Binder variants against a ParE toxin from Negativicutes

The starting design was a 69-residue minibinder that laid its second, third and fourth helices against a mostly helical face of the target, the ParE toxin of a type II ParDE toxin-antitoxin system from Negativicutes.

Starting design: MPLADQFVAAAKAGDRAEARRLGKRVSRDFDNFSNEEGIEQFNRVLELIHESSPGARRRFYDVMFTADQ

Target: MATENSKYQVKIVPTAKKDLRDAAMYIAQDSPANARKFVADVKARINNVLANSPNICLPPRAYPFLAEQGYLRFSVHTNYSALWVWNGSVIEIHRILHNKRNWTIIMGGPEGIEEIELSE

Structure prediction before any mutation:
């Protein structure tokens, strides 16, 4: 009984793939062994937790503009989160970001782009 | 010889076309979420280039991950 699973399909979009590679390369500057463990841990949490139970995830409360776009947050590793959306029957991971980075600046939110876009 | 070792050797030998071809395979295989061997080869590249200078490591990364049209 314990081995029967209904897993949702997970799609990792190019920006999230780049995020994972960048994080791994950053960690590897100090410790390739830690980078190896990081990659394994992130992929395992996505495969074993998110893919099986996506409905337990909540919007990123600290970033209302992301929540308004339909983003959900899932902790993939100590200090790292996946930002994902539900695309029909598919979990679509759009970013994998360090928790301490300013996601407003990275994702173009209100705090990073106040009322100055008239230059366009 | 494993893919990672082939990539690093081609890049060190200055065989730019071969290094690019192999680096793209490393990147593509790593990006496949279910490909355990691809994960292994990517991590092995990181291990193989760790003792390189920071500039050399950046060049290896650029060969693997810089998209071109």
């Amino acid at each position: 009984m314990a081995t029967e699973n209904s897993k949702y399909q997970v799609k990792i979009v190019p920006t999230a793939k780049k995020d994972l590679r960048d994080a791994a390369m950053y960690i590897a500057q100090d410790s390739p062994a830690n980078a190896r463990k990081f990659v394994a841990d992130v992929k395992a949490r996505i495969n074993n937790v998110l893919a099986n139970s996506p409905n337990i995830c909540l919007p990123p409360r600290a970033y209302p503009f992301l929540a308004e776009q339909g983003y959900l947050r899932f902790s993939v590793h100590t200090n790292y989160s996946a930002l994902w959306v539900w695309n029909g029957s598919v979990i679509e991971i759009h970013r994998i970001l360090h928790n301490k980075r300013n996601w407003t600046i990275i994702m173009g939110g209100p705090e990073g782009i106040e009322e100055i876009e008239l230059s366009e | 010889m494993p893919l990672a070792d082939q990539f690093v050797a081609a890049a060190k030998a200055g065989d730019r076309a071969e290094a690019r071809r192999l680096g793209k395979r490393v990147s593509r295989d790593f990006d496949n979420f279910s490909n355990e061997e691809g994960i292994e080869q990517f991590n092995r590249v990181l291990e193989l280039i760790h003792e390189s200078s920071p500039g050399a490591r950046r060049r290896f990364y650029d060969v693997m991950f810089t998209a071109d049209q």

Binder residues F30, F42, L46, Y61 and F65 covered a patch formed by target L20, R21, A24, M25, A28 and V39. Around it, binder D31 formed a salt bridge with target R21, binder E40 and E47 paired with target R36, and binder H50 rested on target P32. Below, residues belong to the binder unless assigned to the target. All structures and outcomes were predicted by computation, and none was measured.

1. With F33L, the modelled interface improved greatly over the starting design. In the loop between helices 2 and 3, phenylalanine had touched target I12, K43 and I46. Leucine stayed against target I12, reached target L20 and hydrogen-bonded through its backbone to target K43, while S27 gained contact with target R21 and F65 lost it. Removing the bulky ring may have let the loop settle more comfortably. The mutation was carried forward.

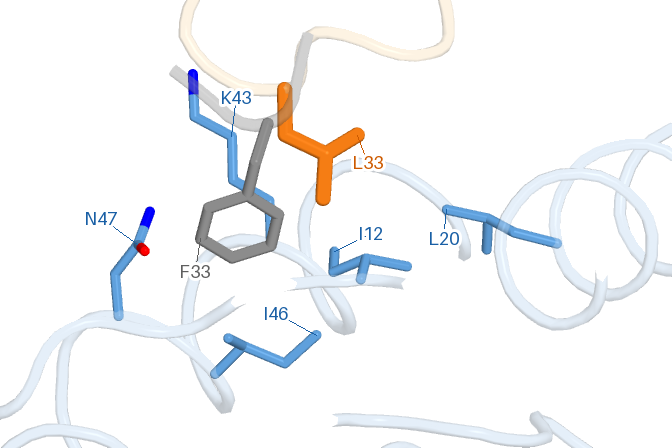
F33L is shown with the old side chain in gray, the new one in orange, and target I12, L20, K43, I46 and N47 in blue. The close-ups each come from a single predicted structure, whose polar contacts are dashed; the text goes by what most predictions agree on, which may be fewer bonds.

2. The pair H50Q and F65V made the modelled interface deteriorate sharply from the best design so far. In helix 3, glutamine still touched target P32 but lacked histidine's hydrogen bond to the backbone of target A28. In helix 4, valine met target D22 where phenylalanine had covered target M25. E40 also lost its salt bridge, and L46 moved off target A24 and M25, suggesting a wider shift that either mutation could have caused.

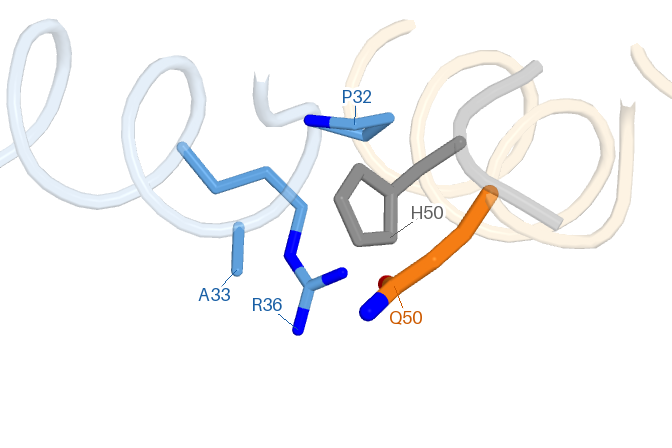
H50Q is shown near target P32, A33 and R36, with the old binder laid onto the new pose.

3. S27V left the modelled interface essentially unchanged. Serine and valine at this helix 2 position both lay against target R21, so exchanging a hydroxyl for a small nonpolar branch brought no new partner. The F33L variant remained the best design so far.

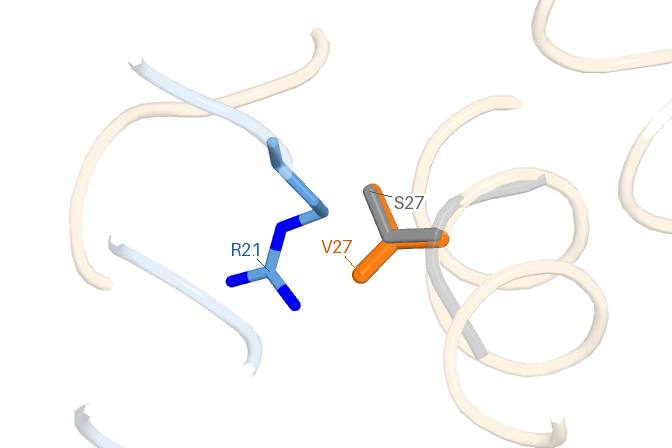
S27V is shown beside target R21.

4. After L46W, the modelled interface deteriorated severely. Leucine in helix 3 had nestled against target A24, M25 and A28, whereas the tryptophan variant could not be placed reliably on the target. Alanines let a neighboring helix approach closely, and the large indole probably did not fit the space available.

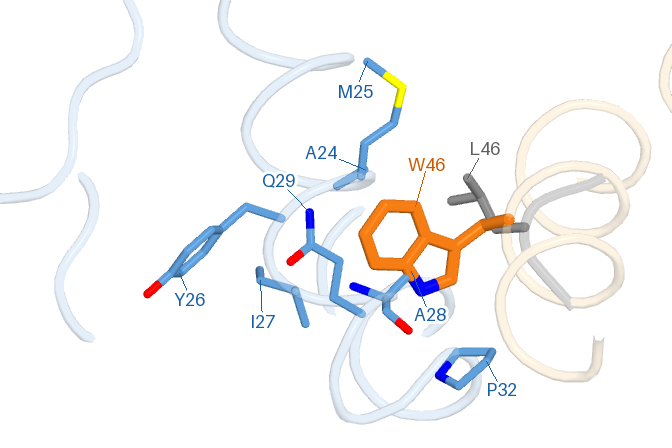
L46W is overlaid on the earlier design's pose, near target A24, M25, A28 and P32.

5. Combining F30I with E47Q caused a large deterioration of the modelled interface. F30 in helix 2 had covered target L20, R21 and V39, while E47 in helix 3 had touched target P32 and paired with target R36. No dependable arrangement emerged for the variant. Isoleucine offers less surface than phenylalanine and glutamine has no charge, so either loss could have mattered.

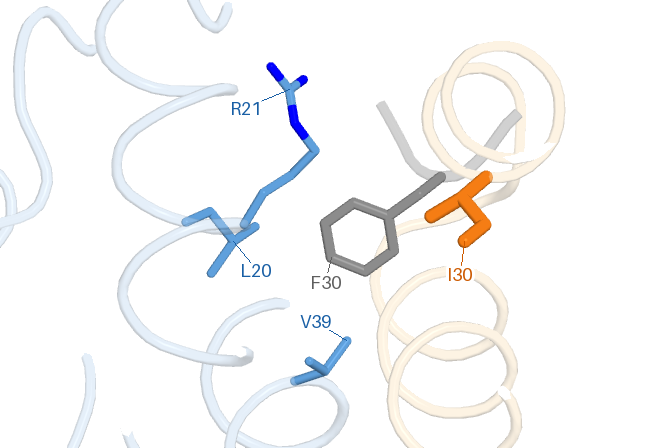
F30I is overlaid on the earlier design's pose, with target L20, R21 and V39.

6. With V45A, the modelled interface held steady. Neither valine nor alanine at this helix 3 position made persistent contact with the target, which was consistent with the lack of effect. The best design so far still carried only F33L.

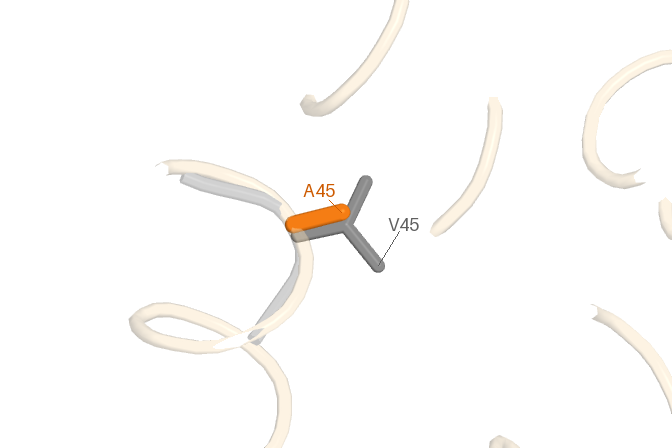
V45A is shown with no target residue close enough to be drawn.

7. H50K led the modelled interface to deteriorate markedly. Histidine had leaned on target P32 and hydrogen-bonded to the backbone of target A28, but with lysine the binder's position became uncertain. A flexible, positively charged chain may be a poor substitute for a compact ring beside the proline, particularly with target R36 in the vicinity.

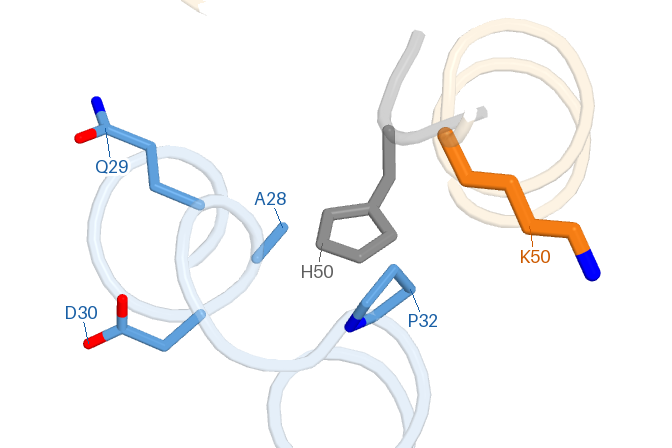
H50K is superimposed on the earlier design's pose, beside target A28, Q29, D30 and P32.

8. When F42M and E47I were made together in helix 3, the modelled interface deteriorated greatly. F42 had lain across target R21 and A24, and E47 had engaged target P32 and R36. The new complex was too uncertain for its contacts to be read. Methionine lacks a flat ring to lay against arginine, and isoleucine cannot form a salt bridge, but their effects could not be separated.

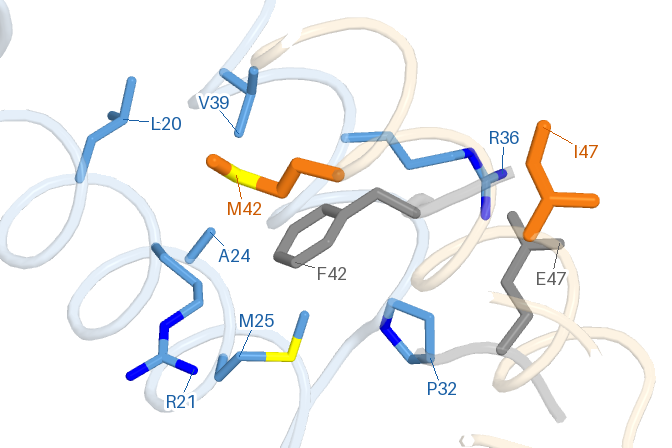
F42M and E47I are shown among target residues including R21, A24, P32 and R36.

9. The variant carrying F30W and E47V showed a steep deterioration of the modelled interface. It had no reliable placement, so the fate of the contacts of F30 with target L20, R21 and V39 was unknown. Tryptophan may have crowded that patch, or the removal of the acid facing target R36 may have been enough.

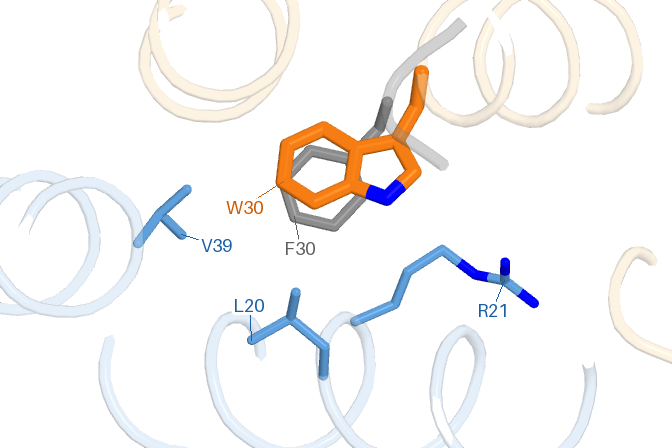
F30W is superimposed on the earlier design's pose, with target L20, R21 and V39.

10. With L46K, the modelled interface deteriorated heavily. Leucine's seat on target A24, M25 and A28 was nonpolar, and the lysine variant found no well-defined position. Burying a charge there would probably be costly. Together with the tryptophan result, this suggested that the site needed both nonpolar character and moderate size.

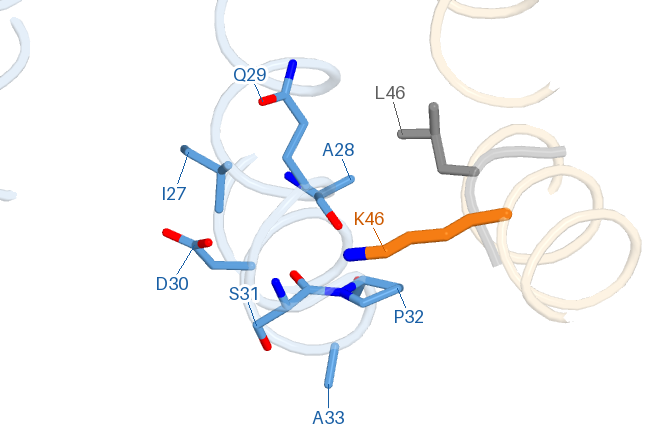
L46K is laid onto the earlier design's pose, near target I27 through A33.

11. L33V together with D68I produced a pronounced deterioration of the modelled interface. Leucine had reached target I12 and L20 and made a backbone hydrogen bond to target K43, whereas valine only grazed target I12 and K43. In the C-terminal loop, isoleucine still touched target R21 but gave up the salt bridge that D68 had formed there. I39 gained contact with target K43. The looser fit at position 33, the lost charge pair or both may have been responsible.

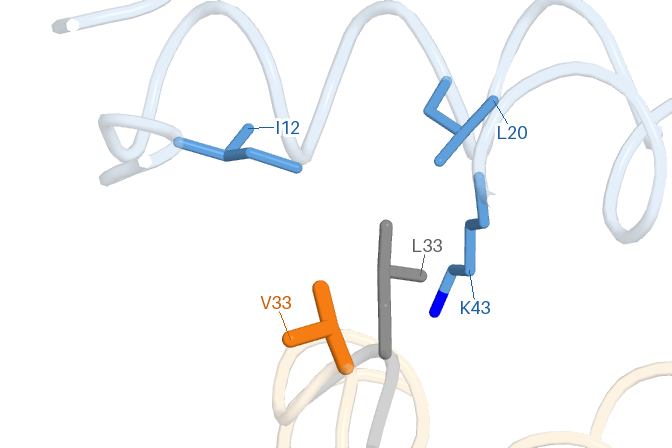
L33V is shown with target I12, L20 and K43.

12. Under the helix 3 mutations E40D and L46D, the modelled interface deteriorated severely. E40 had paired with target R36 and L46 had covered target A24, M25 and A28, but the variant could not be positioned with confidence. A carboxylate on that nonpolar patch was a plausible cause, in line with L46K, although the shorter reach of aspartate at position 40 may have contributed.

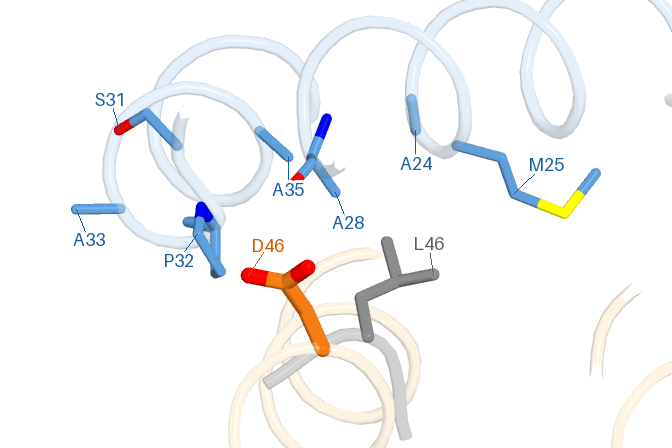
L46D is laid onto the earlier design's pose, near target A24, M25, A28 and A35.

13. When S27V and V45A were combined, the modelled interface improved. V27 lay against target R21 as serine had, and position 45 still had no lasting target contact. The differences appeared elsewhere: the backbones of D31 and F65 gained hydrogen bonds to target K17 and K18, respectively, F42 reached target M25, and L46 left target A24. Neither mutation had helped alone, and their own contacts did not explain the gain, though a small repositioning of the helices may have. Both were carried forward with F33L as the best design so far.

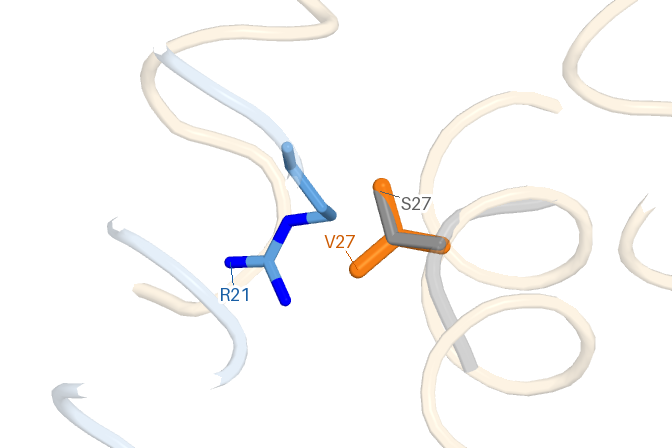
S27V is shown next to target R21.

14. Adding D31P and I39N made the modelled interface deteriorate sharply. Proline in helix 2 touched target K17 and L20, but lost aspartate's salt bridge to target R21 and the backbone hydrogen bond to target K17. In helix 3, asparagine only brushed target K43, on which isoleucine had rested. The backbone hydrogen bonds of L33 and F65 also disappeared. Lost charge, proline's constraint on the backbone and reduced nonpolar contact at position 39 were all possible causes.

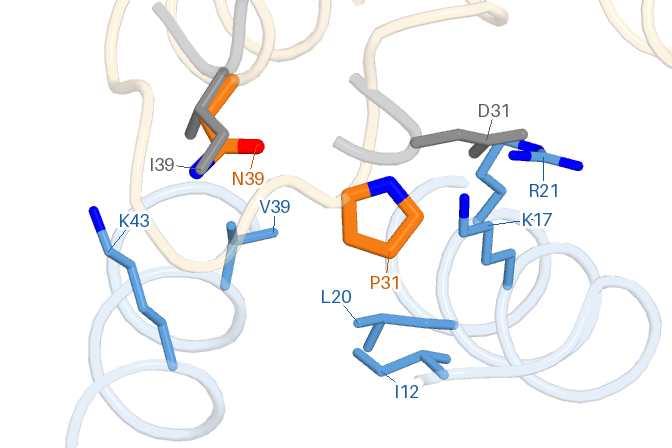
D31P and I39N are shown with target I12, K17, L20, R21, V39 and K43.

15. L33S with F65L left the modelled interface about level with the best design so far, and neither was retained. Serine made no persistent target contact, giving up leucine's hold on target L20 and K43. Leucine at position 65 kept the backbone hydrogen bond to target K18 and the contact with target M25, though not that with target D22. Unless the mutations offset each other, this suggested that F33L had helped more by removing the ring than by adding leucine's contacts.

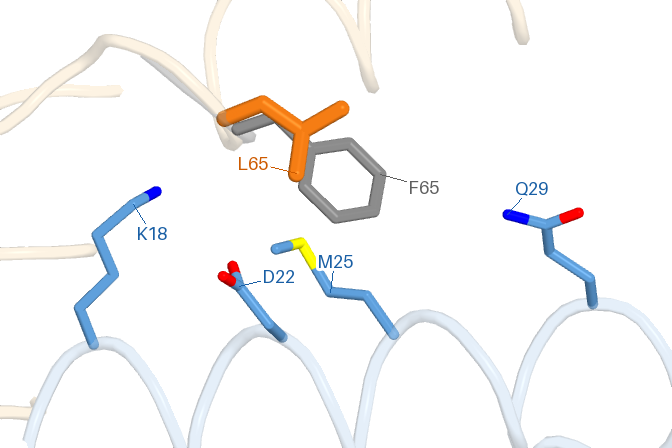
F65L is shown with target K18, D22, M25 and Q29.

16. With F42D and H50S, the modelled interface deteriorated greatly. F42 had spanned target R21, A24 and M25, and H50 had rested on target P32, but no trustworthy arrangement was found for the variant. Helix 3 lost both rings and gained a charge facing a largely nonpolar patch, and either mutation might have unseated it.

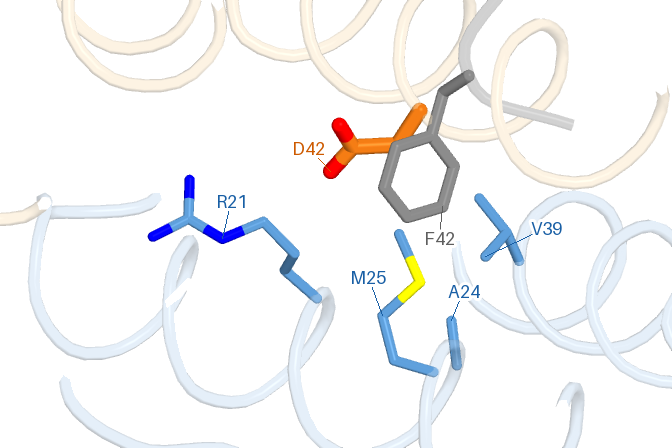
F42D is shown with target R21, A24, M25 and V39.

The best design overall was variant 13, carrying S27V, F33L and V45A. Its modelled interface was greatly improved over the start and was predicted with confidence.

Final design: MPLADQFVAAAKAGDRAEARRLGKRVVRDFDNLSNEEGIEQFNRALELIHESSPGARRRFYDVMFTADQ

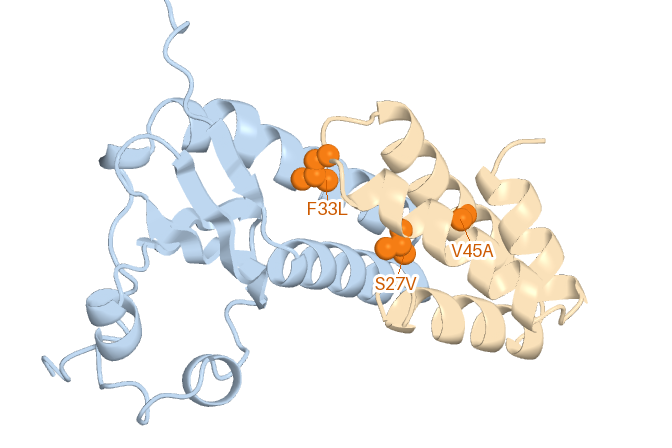
The whole final complex is shown with the target in pale blue, the binder in pale orange and the side chains that differ from the start as orange spheres.

Against this target, the predictions favored a nonpolar center, with F30, F42, L46, Y61, M64 and F65 covering target L20, R21, A24, M25, A28 and V39. The clearest preferences were for a medium-sized nonpolar residue at position 46, where tryptophan and lysine each fared badly, for histidine over lysine at position 50 beside target P32, and for leucine over phenylalanine at loop position 33. Valine at 27 and alanine at 45 were favored only together, and serine at 33 with leucine at 65 was tolerated.

Around that center, the predictions favored acids facing the target's basic residues: D31 and D68 at target R21, E40 and E47 at target R36, and E36 at target K43. Support for these acids, and for phenylalanine at positions 30 and 42, came only from contacts or paired mutations, so their individual weights remained uncertain. The changes to avoid, as modelled, were charge or excess bulk in the nonpolar center, loss of the rings at positions 30, 42 and 50, and removal of the acids paired with the target's arginines.